Mutating a minibinder against a thiamine-binding protein domain

The target is a thiamine-binding protein domain-containing protein from Deferribacterales.

Target sequence: MSAMVFFSATPIGKEESVSKYVARVVKKIKESGFNWQLTPMGTIVEGENLKEVLNVVADAVEELKDCNRISISIKIDYRRDRKSGLDKKVESVMSKIEK

Starting binder sequence: GKSEEEKRREKEEAVRKLEEAIENGASEEEIKALMKEVMDKGGYMAFQALFYAEKKYPKKAKVFYEAAREFFKEKGMKEDLEFLEELMS

A model of the two together, with the target as the first chain:
């Protein structure tokens, strides 16, 4: 299985003061251990388990702590026919151990 | 003011111009100027745009970070400049 989640979080009412927290959202995704990509308008996170990927996104968005209102756009491409092999799981575990 | 769709289009066009310049072998001075425009159109997403450019064109990362430093200095964005310096240390 493969879950590809594209998200963009827009702070409401404090846009000039939150740029560094938007950077922390990206840093949290970068450090999550999941596959990720960037666009100029949002972030892509990919994994095998949809719930786990969405939890990573939710945790990352909490870095916008000084924002009382946040608009979040999420688009998901979820493919159940994509192969999920033992080799990919082993590689993921070995990558985390070797850090 | 501008609509959110107009802001998005302006940011996308600024990014496209930067990408075309890099792929056409533009000078570092031109790349820096275009990167500053990308950051200006980015608003609160300026760091997102910086990280995107760095990831797509890692060999130009030094130029991008120099552009970002100059941009934040010129705009008087002290908190963003401080955060940028922490990232670079």
């Amino acid at each position: 299985m493969s879950a590809m989640v594209f998200f963009s979080a827009t702070p409401i009412g404090k846009e000039e003061s939150v740029s560094k927290y938007v950077a922390r959202v990206v840093k949290k995704i970068k450090e999550s251990g999941f596959n990720w990509q960037l666009t100029p308008m949002g972030t892509i996170v990919e994994g095998e388990n949809l719930k786990e990927v969405l939890n990573v996104v939710a945790d990352a968005v909490e870095e916008l702590k000084d924002c009382n209102r946040i608009s979040i756009s999420i688009k998901i491409d979820y493919r159940r026919d994509r192969k999920s092999g033992l080799d990919k799981k082993v590689e993921s575990v070995m990558s985390k151990i070797e850090k | 003011g501008k609509s959110e769709e107009e802001k998005r289009r302006e940011k996308e066009e600024a990014v496209r111009k930067l990408e075309e310049a890099i792929e056409n072998g533009a000078s570092e001075e031109e790349i820096k100027a275009l990167m500053k425009e990308v950051m200006d159109k980015g608003g609160y997403m300026a760091f997102q745009a910086l990280f995107y450019a760095e990831k797509k064109y890692p060999k130009k990362a030094k130029v991008f970070y120099e552009a970002a430093r100059e941009f934040f200095k010129e705009k008087g964005m002290k908190e963003d400049l401080e955060f940028l310096e922490e990232l670079m240390s």

Nothing here is measured; every structure and every effect on binding is a prediction.

Variant 1 gives the binder serine in place of Gln48 in helix 3 and tyrosine in place of Phe83 in helix 5. The predicted effect on binding is unfavorable against the starting design, which serves as the baseline. Neither binder can be placed reliably on the target, so contacts cannot explain the difference.

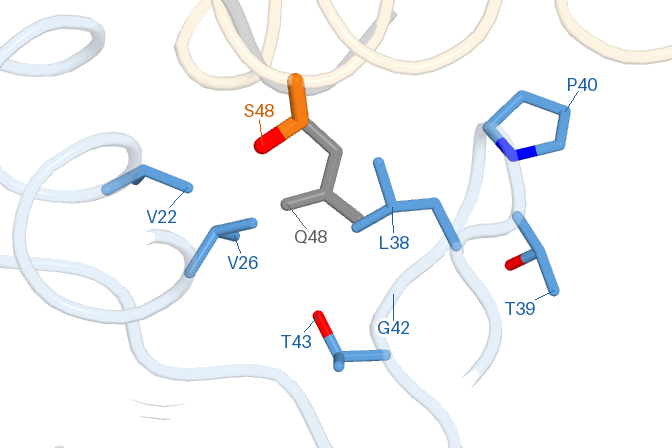
Serine in place of Gln48, with the old side chain gray, the new one orange, and target residues including Val26, Leu38 and Thr43 blue. Each close-up shows one of several predicted models, with close polar atoms joined by dashes; the description keeps to bonds found in a majority of the models.

Consider variant 2, with tryptophan in place of Glu4 and phenylalanine in place of Arg8 in helix 1, plus asparagine in place of Glu79 in helix 5. Relative to the baseline, computed affinity is lowered. Trading these charges for neutral side chains leaves the binding mode unresolved.

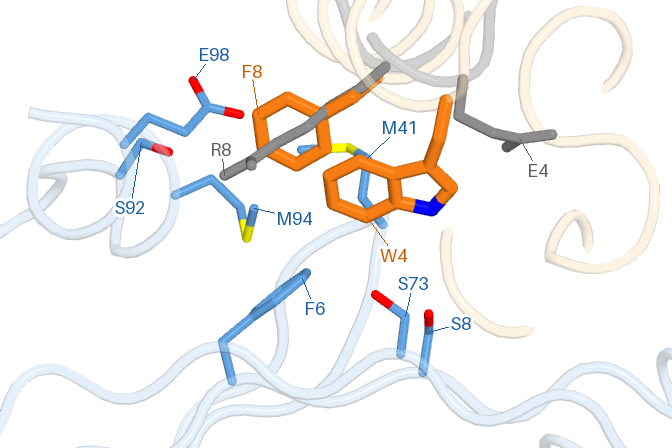
Phenylalanine in place of Arg8 and tryptophan in place of Glu4, with target Phe6, Met41 and Met94, the old binder overlaid on the new pose.

Variant 3 has glutamate in place of Val15 in helix 1, arginine in place of loop residue Met45, and arginine in place of Lys55 in helix 3. Its modelled interaction loses strength against the baseline. Charge may be unwelcome at the formerly nonpolar sites, but there is no dependable complex to check this against.

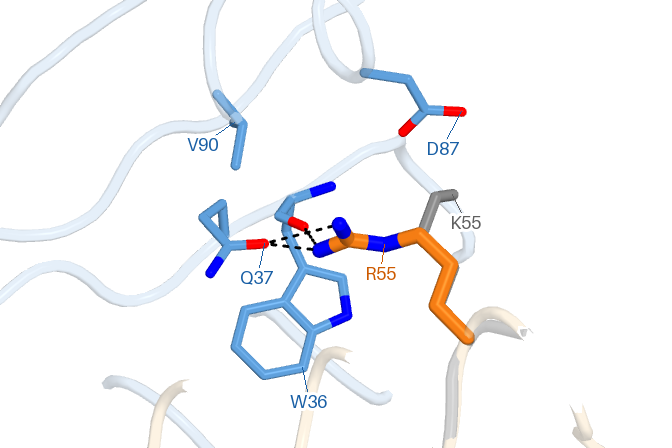
Arginine in place of Lys55, with target Trp36 and Gln37, the old binder overlaid on the new pose.

Variant 4 alters helix 1, with phenylalanine in place of Arg8 and leucine in place of Val15. Predicted binding is impaired. The added hydrophobic surface is not enough to settle the binder on a site.

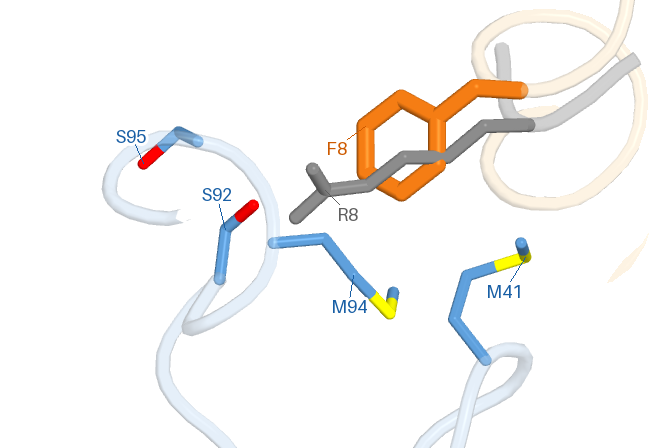
Phenylalanine in place of Arg8, with target Met41 and Met94, the old binder overlaid on the new pose.

Once variant 5 puts phenylalanine in place of both Gln48 and Tyr52, the binder is expected to grip the target more loosely than the baseline does. Helix 3 gives up an amide and a hydroxyl, but with docking still uncertain, no lost hydrogen bond can be identified.

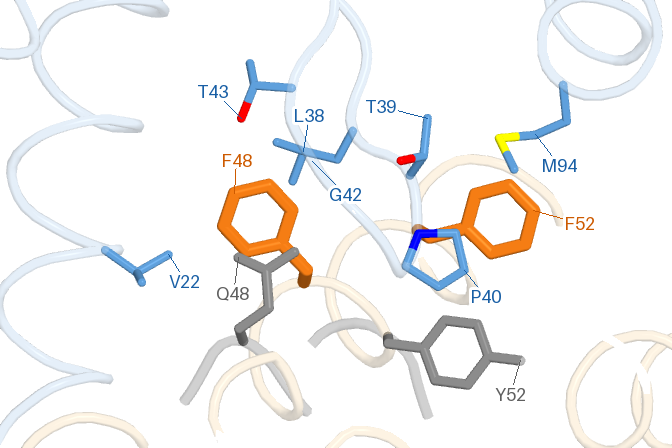
Phenylalanine in place of Gln48 and Tyr52, with target Val22, Leu38 and Pro40.

Variant 6 has valine in place of both Gln48 and Phe51 in helix 3, and tryptophan in place of Asp80 in helix 5. The computed effect on binding is unfavorable. Valine's branched side chain is a poor helix former, which might contribute; again there are no trustworthy contacts.

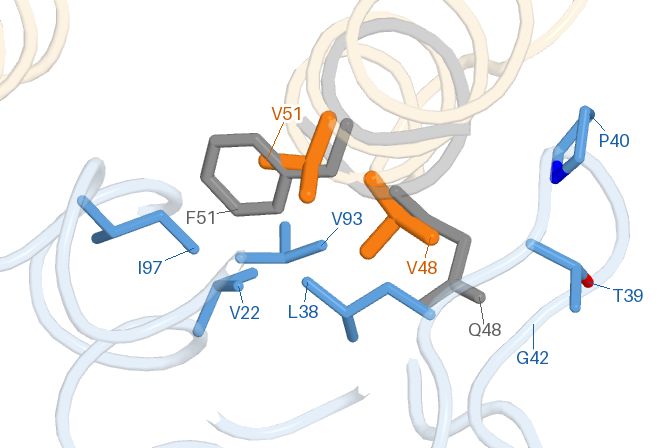
Valine in place of Gln48 and Phe51, with target Val22, Leu38 and Pro40, the old binder overlaid on the new pose.

Take variant 7, with histidine in place of loop residue Tyr44 and glutamate in place of Gln48. Predicted affinity falls below the baseline. A smaller ring and a new negative charge bring no definite placement, so the cause stays open.

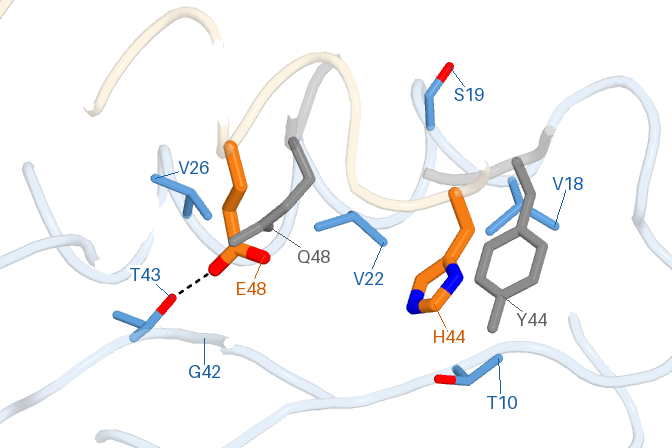
Histidine in place of Tyr44 and glutamate in place of Gln48, with target Thr10, Val22 and Thr43.

Variant 8 combines glutamine in place of Tyr44, valine in place of Met45 and asparagine in place of Gln48. The modelled interaction is weaker than the baseline's. All three side chains shrink and may offer less packing surface, though the binder's position remains unclear. The starting design is still the baseline.

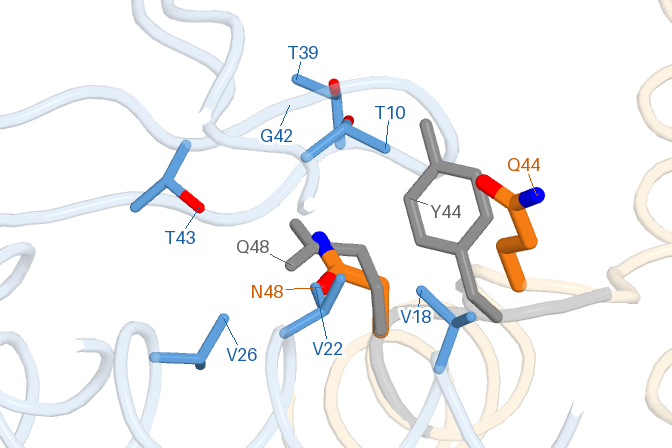
Asparagine in place of Gln48 and glutamine in place of Tyr44, with target Thr10, Val22 and Thr43.

Variant 9 has tyrosine in place of Phe47 and aspartate in place of Lys55, both in helix 3. Predicted binding is improved, and a well-defined complex appears for the first time. Tyr47 lies against target Ser19, Lys20 and Ala23, a partly polar stretch of helix that may suit a ring bearing a hydroxyl. Asp55 has no consistent partner at this stage. Their contributions cannot be separated, and both enter the baseline.

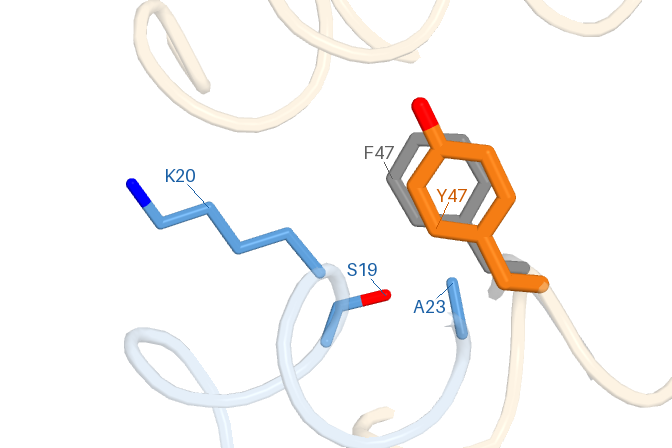
Tyrosine in place of Phe47, with target Ser19, Lys20 and Ala23.

With tyrosine in place of Phe83 as its only mutation, variant 10 is expected to hold the target more tightly, and becomes the baseline. Phe83 rests against target Lys20, Ala23 and Arg24; Tyr83 keeps only Lys20 and Ala23, so the contacts do not explain the gain. A more polar ring may sit better beside this charged surface. The same mutation is part of losing variant 1, with a companion and on a different background.

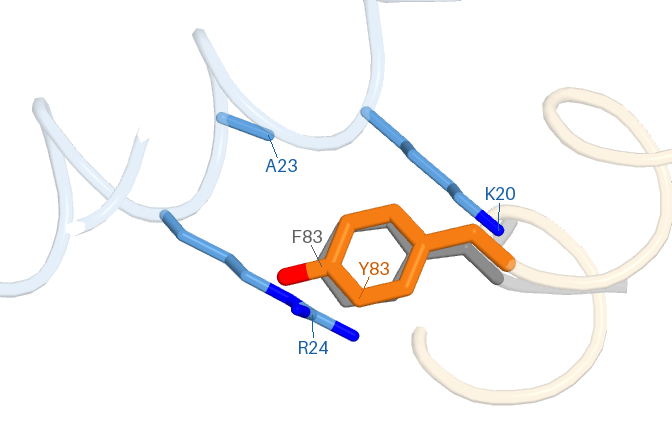
Tyrosine in place of Phe83, with target Lys20, Ala23 and Arg24.

Variant 11 puts phenylalanine in place of Arg8 and leucine in place of Lys11 in helix 1. The predicted effect on binding is favorable, and both are kept. Arg8 only grazes target Met41 and Glu98, whereas Phe8 packs against Thr39, Pro40, Met41 and Met94. Position 11 moves from target Met41 to Leu38, Thr39 and Pro40. This largely nonpolar patch plausibly prefers hydrophobic side chains to charged ones, although variants 2 and 4 show that Phe8 does not guarantee a gain.

The binder also shifts. Its Glu4 reaches target Met41 and its Lys7 reaches Pro40, which its Val15 leaves. Binder Tyr44 switches a hydrogen bond from target Thr10 to Ser8, and binder Tyr47 loses a backbone hydrogen bond with target Ser19.

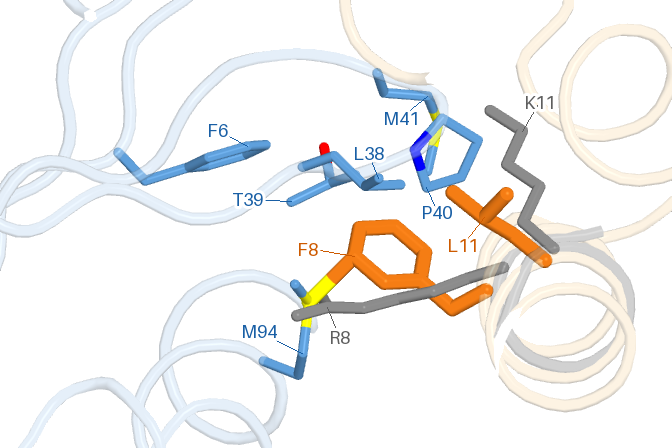
Phenylalanine in place of Arg8 and leucine in place of Lys11, with target Leu38 through Met41 and Met94, the old binder overlaid on the new pose.

Consider variant 12, with tryptophan in place of Glu4 and asparagine in place of Glu79. Computed affinity is sharply lowered, and the baseline stands. Glu4 touches target Met41, but Trp4 finds no stable contact. Asn79 removes a like-charge pairing with target Glu16, yet only brushes Ser17 and Lys20. Elsewhere, binder Tyr44 loses its packing with target Val22 and its hydrogen bonds to Ser8 and the Met41 backbone, which may account for part of the drop.

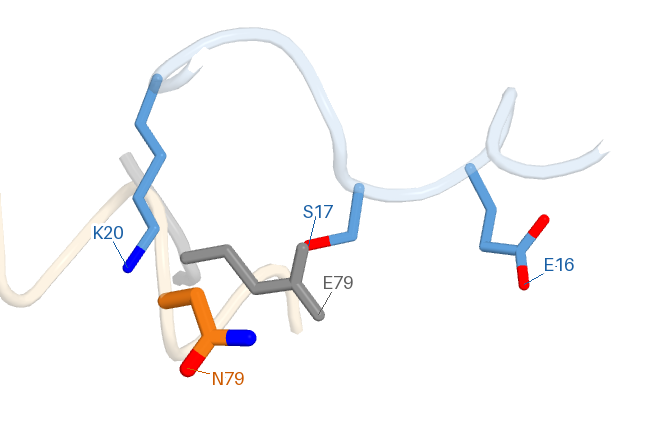
Asparagine in place of Glu79, with target Glu16, Ser17 and Lys20.

Variant 13 pairs glutamate in place of Arg16, in binder helix 1, with asparagine in place of Glu79. The modelled interaction loses a great deal of strength, and neither is kept. Binder position 16 has no lasting contact either way, and Asn79 again just skims target Ser17 and Lys20. The binder moves: its Glu4, Lys7 and Phe8 lose target Met41, Pro40 and Thr39 respectively, while its Leu11, Val15 and Tyr47 gain Met41, Pro40 and Ser19. Asn79, shared with variants 2 and 12, is the natural suspect, but none of these isolates it.

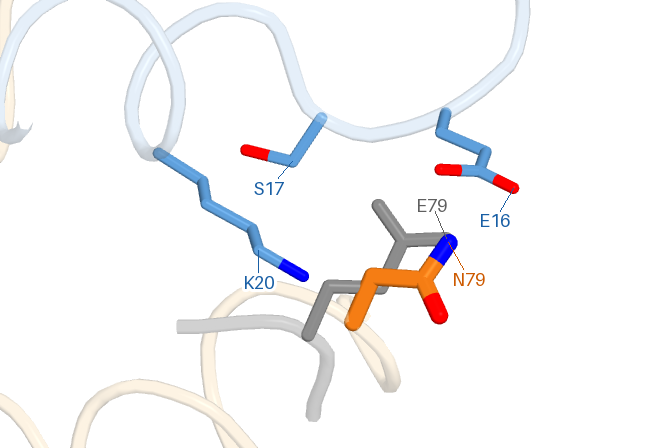
Asparagine in place of Glu79, shown with Glu16, Ser17 and Lys20 of the target.

Variant 14 has histidine in place of Phe8, lysine in place of Tyr52 and alanine in place of Tyr83. Predicted binding is severely impaired, and the baseline is unchanged. Beforehand, Phe8 covers the target patch around Pro40 and Met94, Tyr52 lies along target Trp36, Gln37 and Leu38, and Tyr83 meets target Lys20 and Ala23. Afterward, no reliable complex remains. These rings probably help anchor the binder as a group, though their individual shares are unknown.

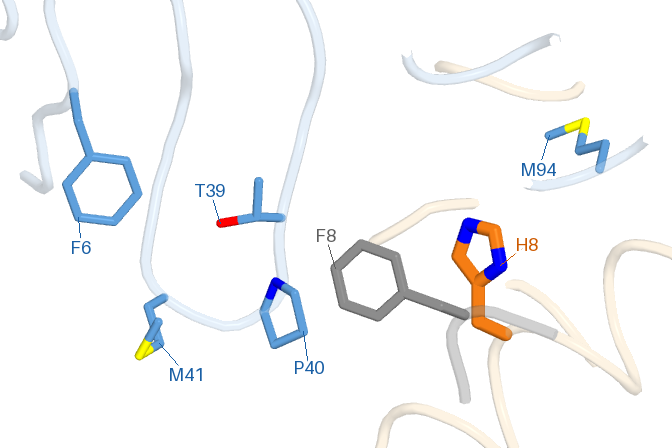
Histidine in place of Phe8, with target Thr39, Pro40, Met41 and Met94.

Once variant 15 installs tryptophan in place of Glu4, glycine in place of Glu12 in helix 1, and phenylalanine in place of Tyr44, the binder is expected to grip more tightly than the baseline. All three carry forward. Where Glu4 meets only target Met41, Trp4 spreads over Phe6, Met41, Met94 and Lys99. Gly12, like Glu12, makes only glancing contact near target Val90. Phe44 gives up the hydrogen bonds to target Ser8 and the Met41 backbone, but keeps its packing with Thr10, Val22 and Met41 and adds Val18.

Binder Phe8 and Leu11 also reach target Val90, and binder Arg16 forms a salt bridge with target Glu91. Broader hydrophobic burial may outweigh the lost hydrogen bonds. Since Trp4 finds no foothold in variant 12, its fit seems to depend on the accompanying mutations.

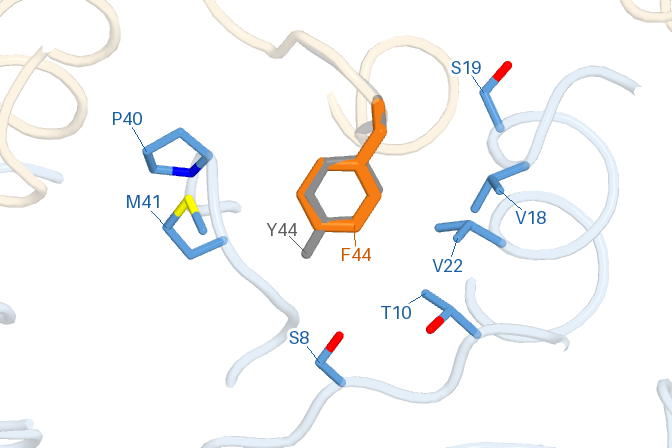
Phenylalanine in place of Tyr44, with target Ser8, Thr10, Val18, Val22 and Met41.

Variant 16 has glutamate in place of Arg16, alanine in place of loop residue Gly42, and serine in place of Gln48. The computed effect on binding is favorable, making this the baseline. Binder Glu16 forfeits the salt bridge to target Glu91 and only grazes Lys89. Ala42, like the glycine, hardly meets target Pro40. Gln48 packs against target Val26, Trp36, Leu38 and Thr43, with hydrogen bonds to Thr43 and the backbones of Thr39 and Gly42; Ser48 retains only Val26.

Binder Phe44 loses target Thr10, while binder Arg9 and Ala49 gain target Glu91 and Leu38 respectively. A smaller residue at 48 might let helix 3 settle differently on this background, but the contacts do not readily explain the gain, and both Ser48 and Glu16 also appear in earlier losses.

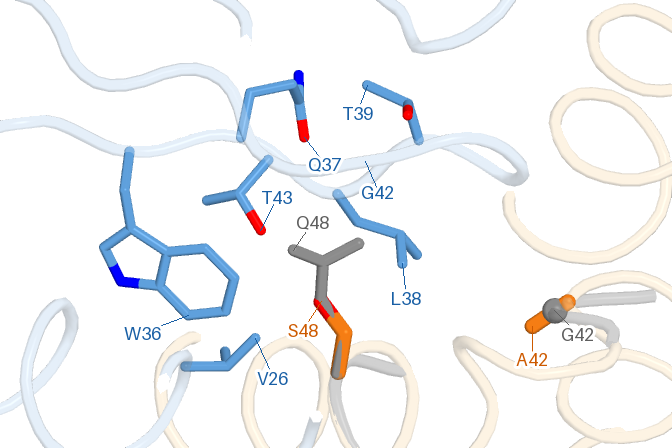
Serine in place of Gln48 and alanine in place of binder Gly42, with target Val26, Trp36, Leu38 and Thr43.

Take variant 17, with arginine in place of Glu5 in helix 1. Predicted affinity is neither appreciably raised nor lowered, so the baseline keeps Glu5. A like-charge approach to target Glu98 becomes a salt bridge, and binder Phe44 regains target Thr10. Competition from water may leave the new ion pair worth little.

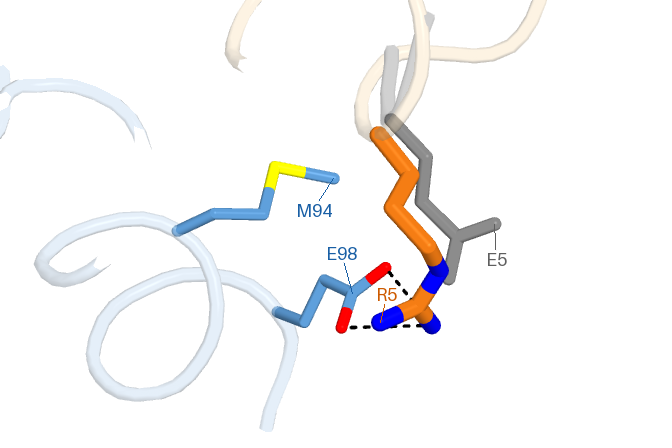
Arginine in place of Glu5, with target Met94 and Glu98.

The best design overall is variant 16, predicted to bind far better than the start, with a confidently modelled interface. It carries Trp4, Phe8, Leu11, Gly12, Glu16, Ala42, Phe44, Tyr47, Ser48, Asp55 and Tyr83.

Final binder sequence: GKSWEEKFRELGEAVEKLEEAIENGASEEEIKALMKEVMDKAGFMAYSALFYAEDKYPKKAKVFYEAAREFFKEKGMKEDLEYLEELMS

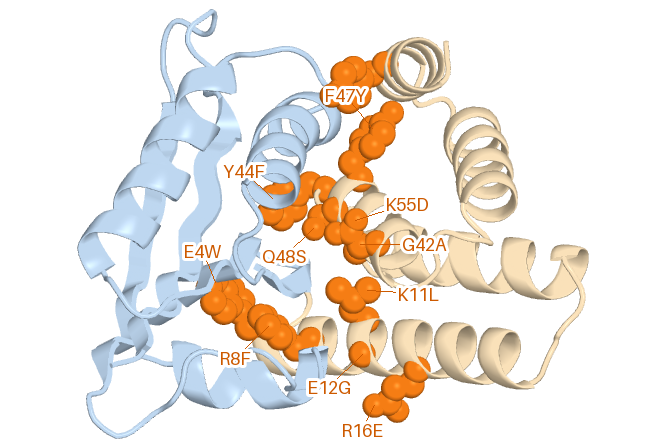
The whole final complex, with the target pale blue, the binder pale orange, and side chains that differ from the start as orange spheres.

For this target, the predictions favor large hydrophobic side chains along binder helix 1: Trp4, Phe8 and Leu11 together cover target Phe6, Leu38 through Met41, Val90 and Met94. They favor nonpolar loop residues, Phe44 and Met45, against target Val22. In helix 3, aromatic Phe51 and Tyr52 meet the surface around target Trp36, while small Ser48 and Ala49 fit against Val26 and Leu38. Tyrosines at 47 and 83 suit target Lys20 and Ala23, with Tyr83 the only gain traced to a single mutation.

Acidic residues complete the favored interface. In the final model, binder Asp55 pairs with target Lys30 and hydrogen bonds to Trp36, binder Glu79 pairs with target Lys20, and binder Asp80 hydrogen bonds to target Ser17, Ser19 and the Lys20 backbone. The predictions argue against replacing the rings at 8, 52 and 83 together with polar or small residues and, less certainly, against asparagine at 79. They give no reason to change an acidic residue merely because a like charge lies nearby.